Researcher: The target is a Dabb family protein from Dokdonia.

Target sequence: MKLSVALFVLIITLGCSQENTTSTREISKQEMKHTRQLRHMVLFKFNEESTIQEIEKIVTDFSTLPSQIKSIKDYEWGLHKSAEDLNKGFTHAFLLTFDSQDGLDTYLPHTAHQNFVASIQPHIADVMVIDYWTN

Starting antibody Fv, numbered sequentially along each chain: VH: QVQLKQSGPGLVAPSQSLSITCTVSGFSLARYESSWVRQPPGKGLEWLGVIIFTYVIQYNSALKSRLTISKDNSKSQVFLKMNSLQSEDTARYYCASGRGFNSKEEYWGQGTSVTVSA VL: DVLMTQSPLSLPVSLGDQASISCRSSQSVGVSSKRNFLEWYLQKPGQSPKLLIYKASKRFSGVPNRFSGSGSGTDFTLKISRVEAEDLGVYYCFQSLKFPRTFGGGTKLEIK

Predicted complex (target, then binder):
Amino acid sequence: MKLSVALFVLIITLGCSQENTTSTREISKQEMKHTRQLRHMVLFKFNEESTIQEIEKIVTDFSTLPSQIKSIKDYEWGLHKSAEDLNKGFTHAFLLTFDSQDGLDTYLPHTAHQNFVASIQPHIADVMVIDYWTN
Amino acid sequence: QVQLKQSGPGLVAPSQSLSITCTVSGFSLARYESSWVRQPPGKGLEWLGVIIFTYVIQYNSALKSRLTISKDNSKSQVFLKMNSLQSEDTARYYCASGRGFNSKEEYWGQGTSVTVSA
Amino acid sequence: DVLMTQSPLSLPVSLGDQASISCRSSQSVGVSSKRNFLEWYLQKPGQSPKLLIYKASKRFSGVPNRFSGSGSGTDFTLKISRVEAEDLGVYYCFQSLKFPRTFGGGTKLEIK
């Protein structure tokens, strides 16, 4: 009701409190119900002889997977920047987000993912994968 | 200490399927690639395919329509299935494993002798 | 598919001889000047294949230093400086860069 702004000032204390409280609780419950997501973190260590061009192509190809595999709900990547040399030679981090285990289980065997992994084989010295549910 | 132990049938009728299991011990299969290789009697080695980690599979182009490679990391097992066997598929079938992305097969099974005859 | 051609097909030797086995690929199996995805395997009579050399020139653990690999791109060589009885068998080159991965036809090292 658009004209409730003035009536809403007097009723605002009661009506806004009730509606905001009820609406806030329902949204908070629903947001908490949907906030657990599955993170798939991939770290790459490249061969010492891998060129910048080869590595850039791998980043580009990985970054294309979200458009090919719809279960990927979010995607980001970055370079190691820590001043402490504790990265153990892993330089590139990729973080994929899924809404469910089924989403990850669709991604891992997906043809686009398989083709990507096969294409990067000659350039990768090691890989680390960490999967976790958000809290 | 490291061992790849193969099992499966030795005699197969034409047009039937072959199933071989490779059971590994002494390393974690999850970090390894595993390949299948066959050798017809008196002939050279033929690469059949590889499973890299758990889900990445590549096959011999000529045999792809008849091959299935899979694994179960929790059981330390790698599987080969081959359909529609013919006499030309008579061979010794090997599994082999190596550290992933290194593309070298460090450990080999003893092989499974498979004969296809009527 | 990458065709791997070995020569000779049979190499008769006397014990103590040097042996040299050639492998040529129809396409480059190197991704840079130093990374060649070429392996050498030895299969002794009645045994499974065993890895000798990887990355064209690196000896696998436990392989005697009388074995050496060399080459790049499309041309590769395995040398045995002094052949011993335990070296007899069939040698296979293998390219591991391109799918499908492929073996050479084999070179049988045997006594004259």
């Amino acid at each position: 009701m658009k004209l409730s702004v003035a009536l809403f000032v007097l009723i605002i204390t009661l009506g806004c409190s009730q509606e905001n409280t009820t609406s806030t609780r329902e949204i908070s419950k629903q947001e908490m119900k949907h906030t657990r997501q599955l993170r798939h973190m991939v770290l790459f260590k490249f061969n010492e002889e891998s060129t910048i061009q080869e590595i850039e192509k791998i980043v580009t190809d990985f970054s294309t997977l979200p458009s090919q595999i719809k279960s990927i709900k979010d995607y980001e990547w970055g370079l190691h920047k820590s001043a402490e040399d504790l990265n153990k030679g892993f330089t590139h981090a990729f973080l994929l987000t899924f809404d469910s285990q089924d989403g990850l289980d669709t991604y891992l065997p997906h043809t686009a993912h398989q083709n990507f992994v096969a294409s990067i084989q000659p350039h990768i010295a090691d890989v680390m994968v960490i999967d976790y549910w958000t809290n | 200490q490291v061992q790849l132990k193969q099992s499966g049938p030795g005699l197969v009728a034409p047009s039937q399927s072959l199933s071989i299991t490779c059971t590994v011990s002494g390393f974690s299969l999850a970090r390894y690639e595993s390949s299948w290789v066959r050798q017809p009697p008196g002939k050279g080695l033929e690469w059949l395919g590889v499973i890299i980690f758990t889900y990445v599979i590549q096959y011999n182009s000529a045999l792809k329509s008849r091959l299935t490679i899979s694994k179960d990391n929790s059981k330390s097992q790698v599987f080969l299935k081959m359909n529609s066997l013919q006499s030309e598929d008579t061979a010794r079938y090997y599994c082999a494993s190596g550290r992933g992305f290194n593309s070298k097969e460090e450990y080999w099974g003893q092989g499974t002798s498979v004969t296809v005859s009527a | 598919d990458v065709l791997m051609t070995q020569s000779p097909l049979s190499l008769p030797v006397s014990l103590g001889d040097q042996a040299s086995i050639s492998c040529r690929s129809s396409q480059s199996v190197g991704v840079s000047s130093k990374r060649n995805f070429l392996e050498w395997y030895l299969q002794k009579p009645g045994q499974s294949p065993k890895l000798l050399i990887y990355k064209a020139s690196k000896r696998f653990s436990g392989v005697p230093n009388r074995f050496s690999g060399s080459g790049s791109g499309t041309d590769f060589t395995l040398k045995i400086s002094r052949v011993e009885a335990e070296d007899l068998g069939v040698y296979y080159c293998f390219q591991s860069l391109k799918f499908p991965r492929t073996f050479g036809g084999g070179t049988k090292l045997e006594i004259k």

All structures and binding effects here are computed, not measured.

The first design combines heavy I57L, heavy F101I and light V31D. Originally, heavy I57 makes a backbone hydrogen bond to target Q114, heavy F101 rests on target V117, Q121, I124 and V127, and light V31 meets target P122 and H123. What happens?

Modeller: It underperforms the starting design in silico. Its placement on the target is uncertain, so the contacts cannot tell us which substitution is responsible.

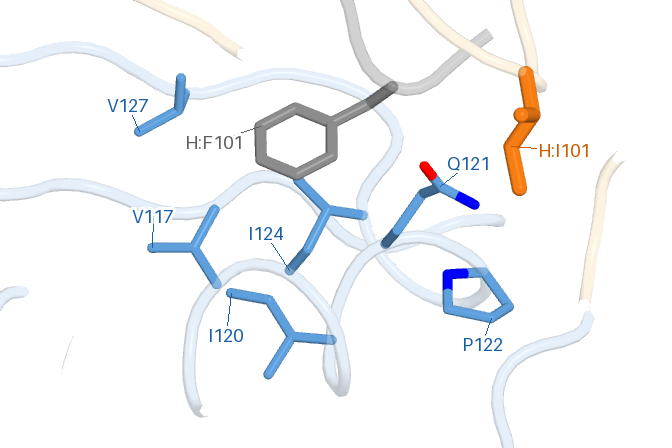
Heavy F101I is overlaid on the earlier pose, old side chain gray and new orange, with target residues including V117, Q121 and I124 in blue. Each close-up shows one of several predicted models, with close polar atoms joined by dashes; the description keeps to bonds found in a majority of the models.

Researcher: What about heavy S28D, T54S and N102D with light V31I? Of these, only light V31 has steady contacts, with target P122 and H123.

Modeller: Predicted binding is reduced. Heavy D102 reaches target N47 but lies near target E49, where like charges may repel. Light I31 only grazes the target, and heavy S103 and light R101 lose their hydrogen bonds to target Q121. No single cause is isolated.

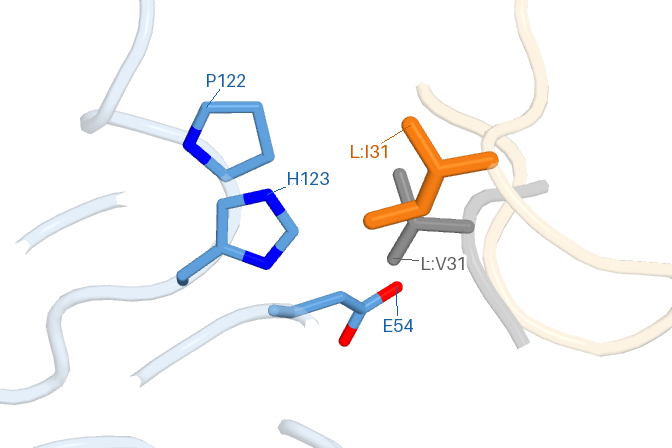
Light V31I is shown with target E54, P122 and H123.

Researcher: Heavy Y55, in CDR-H2, lies against target L108 and P109. How does heavy Y55E fare?

Modeller: It is a far poorer predicted binder, with no reliable pose. A charged glutamate is probably a bad replacement for a ring covering leucine and proline.

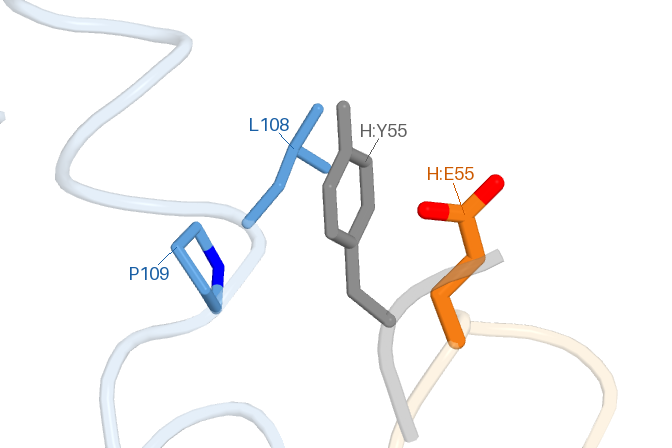
Heavy Y55E is overlaid on the earlier pose beside target L108 and P109.

Researcher: And heavy F101S, replacing the CDR-H3 ring that covers target V117, Q121, I124 and V127?

Modeller: That is predicted to weaken binding greatly. No dependable pose emerges, but small, polar serine presumably cannot cover this mostly nonpolar patch.

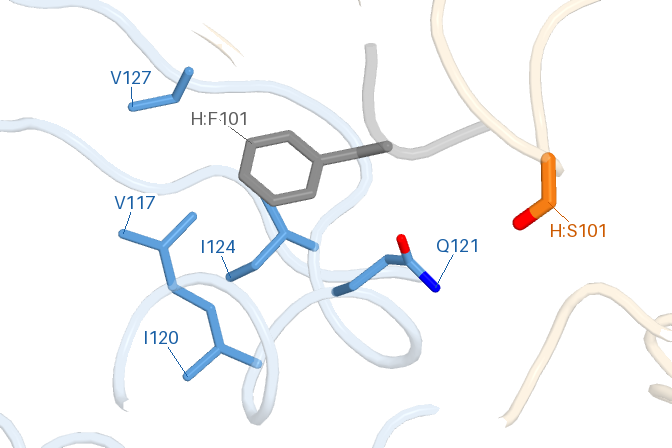
Heavy F101S is overlaid on the earlier pose near target V117, Q121, I124 and V127.

Researcher: Next come heavy T54F, Y55E and Q58M. Heavy T54 has no steady contact, Y55 lies on target L108 and P109, and heavy Q58 brushes target A118.

Modeller: This design far outperforms the start in silico and becomes the current lead. Heavy F54 nestles among target V42, F44, H113, V117, V127 and V129, and heavy M58 packs against target A118. Heavy I52 and F53 gain packing on the target helix, while heavy F101 shifts and heavy I57 loses its hydrogen bond.

Burying a ring between helix and strands plausibly drives the gain, though the substitutions arrive together. Heavy Y55E, harmful alone, is carried along without steady contacts, perhaps because the new packing makes the tyrosine dispensable.

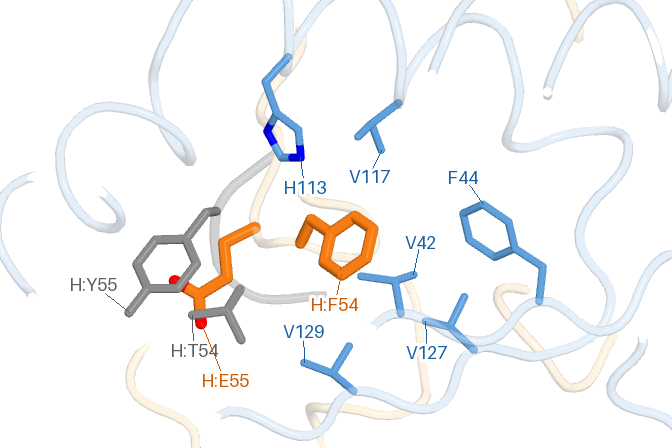
Heavy T54F and Y55E are shown near target V42, F44, H113 and V117, with the old binder overlaid on the new pose.

Researcher: Consider heavy F53K, V56P and F101A with light L97Y. Heavy F53 touches target V117, I120, Q121, I124 and V127; heavy V56, target Q114 and V117; heavy F101, target A125 through V127; and light L97, target P122.

Modeller: Predicted binding falls far below the current lead's, and the pose is uncertain. Losing both rings, putting charge on a nonpolar surface and constraining the loop with proline could each contribute.

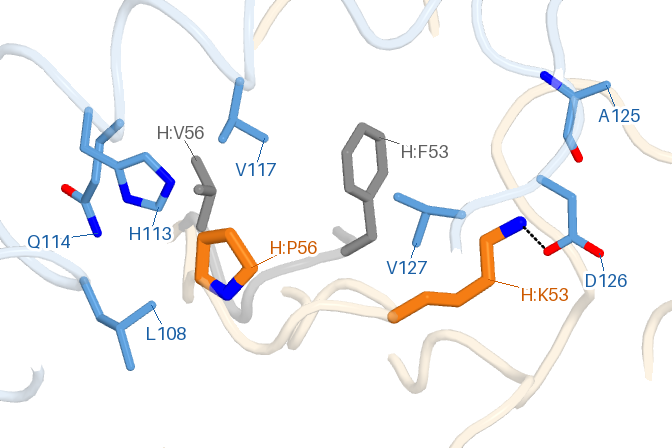
Heavy F53K and V56P are shown with target Q114, V117 and V127.

Researcher: Light V31, in CDR-L1, now leans on target H123. What does light V31A do?

Modeller: Predicted binding is essentially unchanged, so the current lead stays. Alanine only skims target E54 and H123, suggesting that the valine's packing adds little.

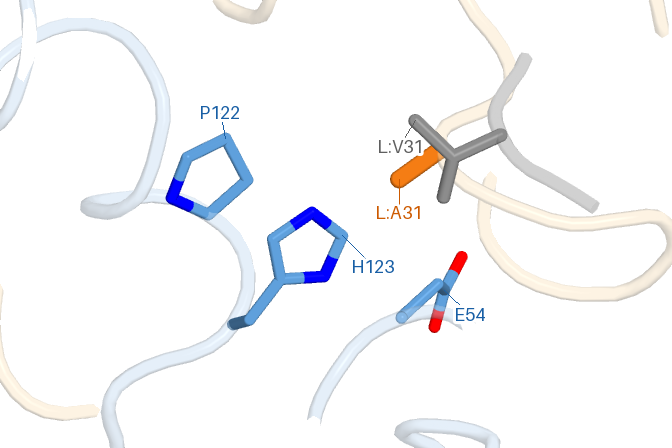
Light V31A appears beside target E54, P122 and H123.

Researcher: How about heavy F53L with light S96D and F99H? Heavy F53 covers the patch from target V117 to V127, light S96 grazes target Q121, and light F99 sits on target A118.

Modeller: The combination underperforms in silico. Heavy L53 keeps only target V117 and Q121, light D96 has no lasting contact, and light H99 hardly reaches target A118. Thinner packing seems to outweigh gains elsewhere, including a hydrogen bond from heavy E33 to target Q121.

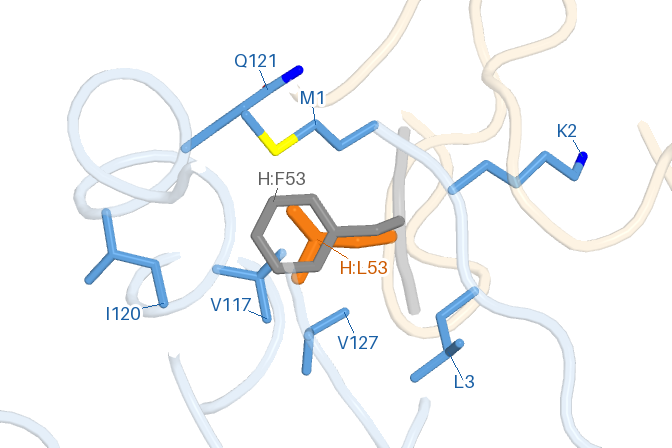
Heavy F53L is shown with target V117, I120, Q121 and V127.

Researcher: Another design joins heavy F53L and F54E with light R35M. Both rings lie around target V117 and V127. Light R35 packs against target E49, hydrogen-bonds to its backbone and forms a salt bridge with target E54.

Modeller: It is a much poorer predicted binder and cannot be placed reliably. A carboxylate would probably be costly in the hydrophobic pocket, and methionine cannot keep the salt bridge, but the individual effects are unresolved.

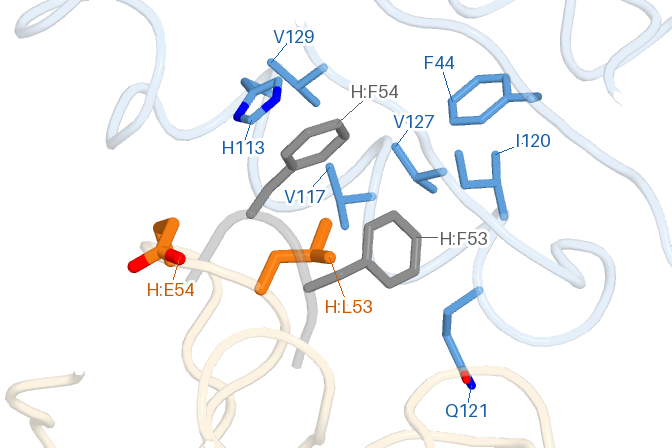
Heavy F54E and F53L are overlaid on the earlier pose near target F44, V117 and V127.

Researcher: What of light V31L, where valine contacts target H123?

Modeller: Predicted binding is improved, making this the current lead. Leucine also packs against target H123. Its longer reach may fit better than valine or alanine, though the contacts alone do not explain the gain.

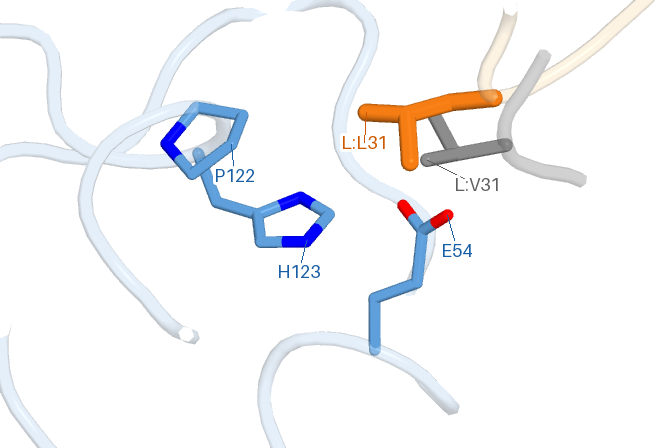
Light V31L appears beside target E54, P122 and H123.

Researcher: Heavy F54 occupies the pocket lined by target V42, F44, H113, V117, V127 and V129. What follows from heavy F54S?

Modeller: It underperforms by a wide margin in silico. Serine makes no steady contact, and neighbouring heavy F53 loses target I120, Q121 and I124. Hydrogen bonds from heavy S103 and light R101 to target Q121 return but do not compensate. This single substitution supports heavy F54 as an anchor.

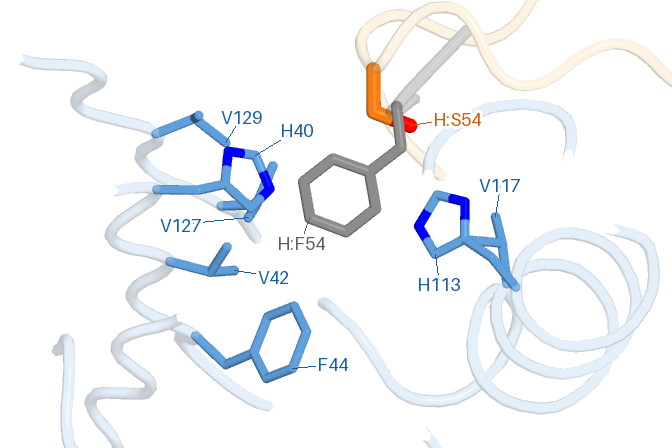
Heavy F54S is shown with target V42, F44, H113 and V129.

Researcher: Now take heavy V56T, I57R and G100L with light K98H. Heavy V56 contacts target Q114 and V117, heavy I57 brushes target Q114, and the others have no steady target partner.

Modeller: Together they are predicted to strengthen binding, and all four enter the current lead. Heavy T56 keeps the valine's contacts, heavy R57 makes a backbone hydrogen bond to target Q114, and heavy L100 and light H98 remain without steady partners. Heavy S103 and light R101 regain their bonds to target Q121, while heavy F53 loses target I124. The loops may simply sit better, but no one substitution can be credited.

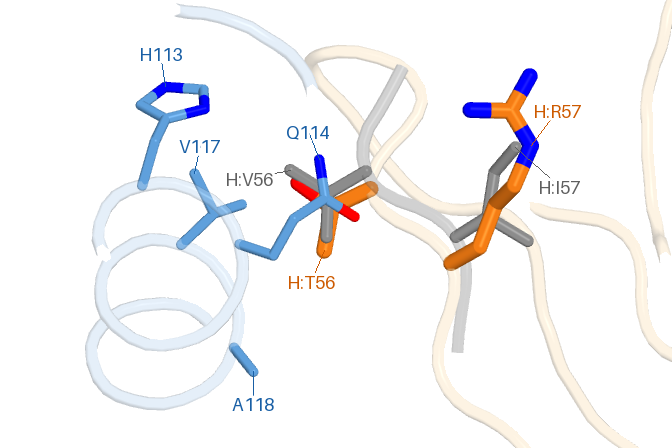
Heavy V56T and I57R are shown with target H113, Q114, V117 and A118.

Researcher: What about heavy F53I, F54Y and F101R with light F37S? Heavy F53 and F54 pack around target V117 and V127, heavy F101 covers target I124 through V127, and light F37 rests on target P122.

Modeller: Predicted binding is sharply reduced. Heavy Y54 stays in the pocket, but heavy I53 loses target I120 and Q121, heavy R101 makes only glancing contact, and light S37 lets go of target P122. A new salt bridge from light K55 to target E49 apparently cannot repay the lost aromatic packing.

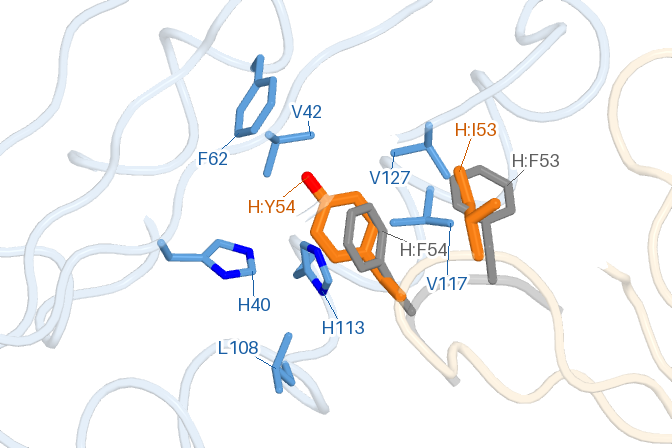
Heavy F54Y and F53I are shown with target H40, V42, H113, V117 and V127.

Researcher: And heavy F101I alone, at the ring lying along target I124 through V127?

Modeller: It is a poorer predicted binder. Isoleucine leaves that stretch and merely grazes target Q121. Despite some gains elsewhere, heavy S103 loses its hydrogen bond and light L31 its packing. Hydrophobicity alone seems insufficient here, probably because a broad, flat ring covers the strand better.

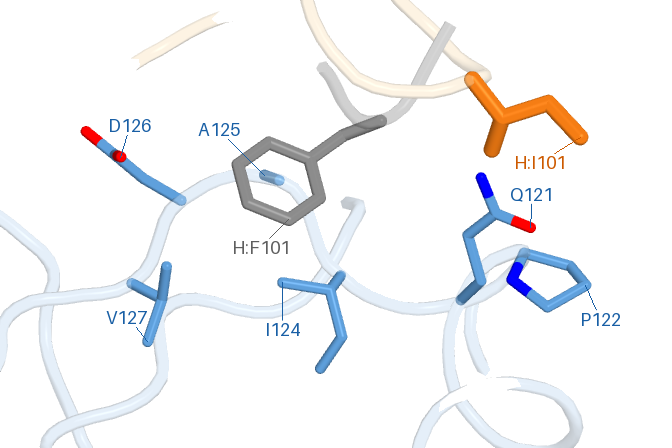
Heavy F101I is shown with target Q121 and I124 through V127.

Researcher: Heavy S103 hydrogen-bonds to target Q121. How does heavy S103N compare?

Modeller: Predicted binding is about the same, and serine stays. Asparagine holds no steady contact, so that hydrogen bond probably contributes little.

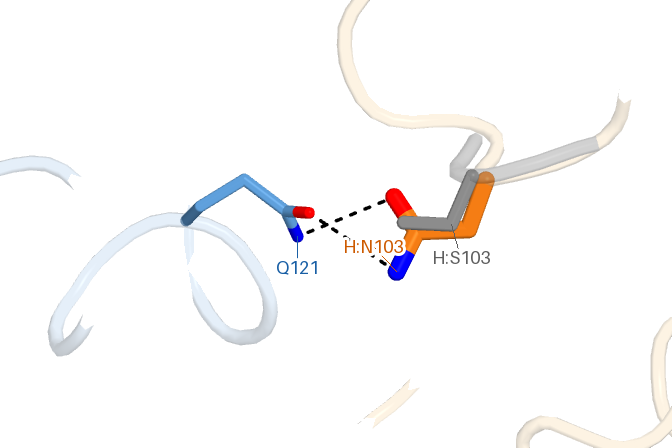
Heavy S103N appears beside target Q121.

Researcher: What does heavy F54W do, where phenylalanine touches target V42, H113, V117, V127 and V129?

Modeller: It is predicted to weaken binding. Tryptophan additionally reaches target F44 and L108, but heavy F53 loses target V127 and light R101 loses its bond to target Q121. The larger ring may unsettle the surrounding interface, whereas serine was probably too small to fill the pocket.

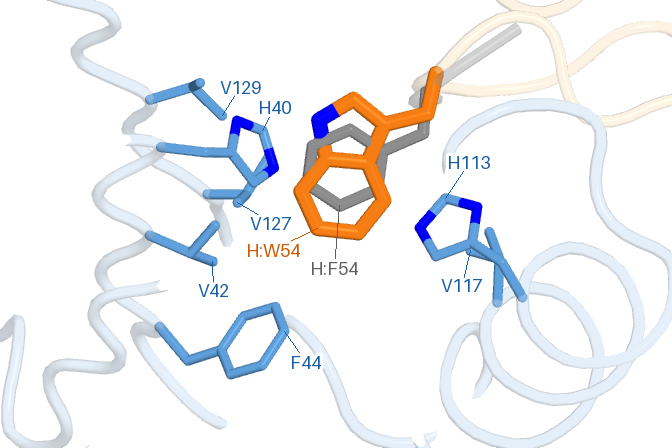
Heavy F54W is shown with target V42, F44, H113, V117 and V129.

Researcher: Which design is best overall?

Modeller: The one carrying heavy T54F, Y55E, V56T, I57R, Q58M and G100L with light V31L and K98H. It far outperforms the start in silico, with a confidently modelled interface.

Its sequence is: VH: QVQLKQSGPGLVAPSQSLSITCTVSGFSLARYESSWVRQPPGKGLEWLGVIIFFETRMYNSALKSRLTISKDNSKSQVFLKMNSLQSEDTARYYCASGRLFNSKEEYWGQGTSVTVSA VL: DVLMTQSPLSLPVSLGDQASISCRSSQSVGLSSKRNFLEWYLQKPGQSPKLLIYKASKRFSGVPNRFSGSGSGTDFTLKISRVEAEDLGVYYCFQSLHFPRTFGGGTKLEIK

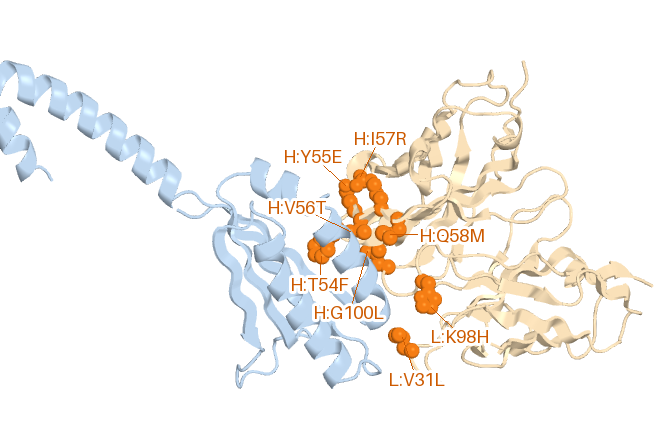
The whole final complex shows the target in pale blue and the binder in pale orange, with side chains that differ from the start as orange spheres.

Researcher: So what does this target want from a binder?

Modeller: The predictions favor an aromatic core: heavy F54 in the pocket by target V42, H113 and V129, heavy F53 against target V117, I120 and Q121, and heavy F101 along target I124 through V127. At the edge, they favor light L31 against target H123.

The best design also has nonpolar cover from heavy M58 and light F99 on target A118, and from light F37 and L97 on target P122. Salt bridges join heavy R31 to target D126 and light R35 to target E54, and hydrogen bonds reach target Q114 and Q121. The individual worth of these contacts is less certain.

The predictions argue against small or charged replacements for the core rings, tryptophan at heavy 54, isoleucine at heavy 101 and, tentatively, an acidic side chain near target E49.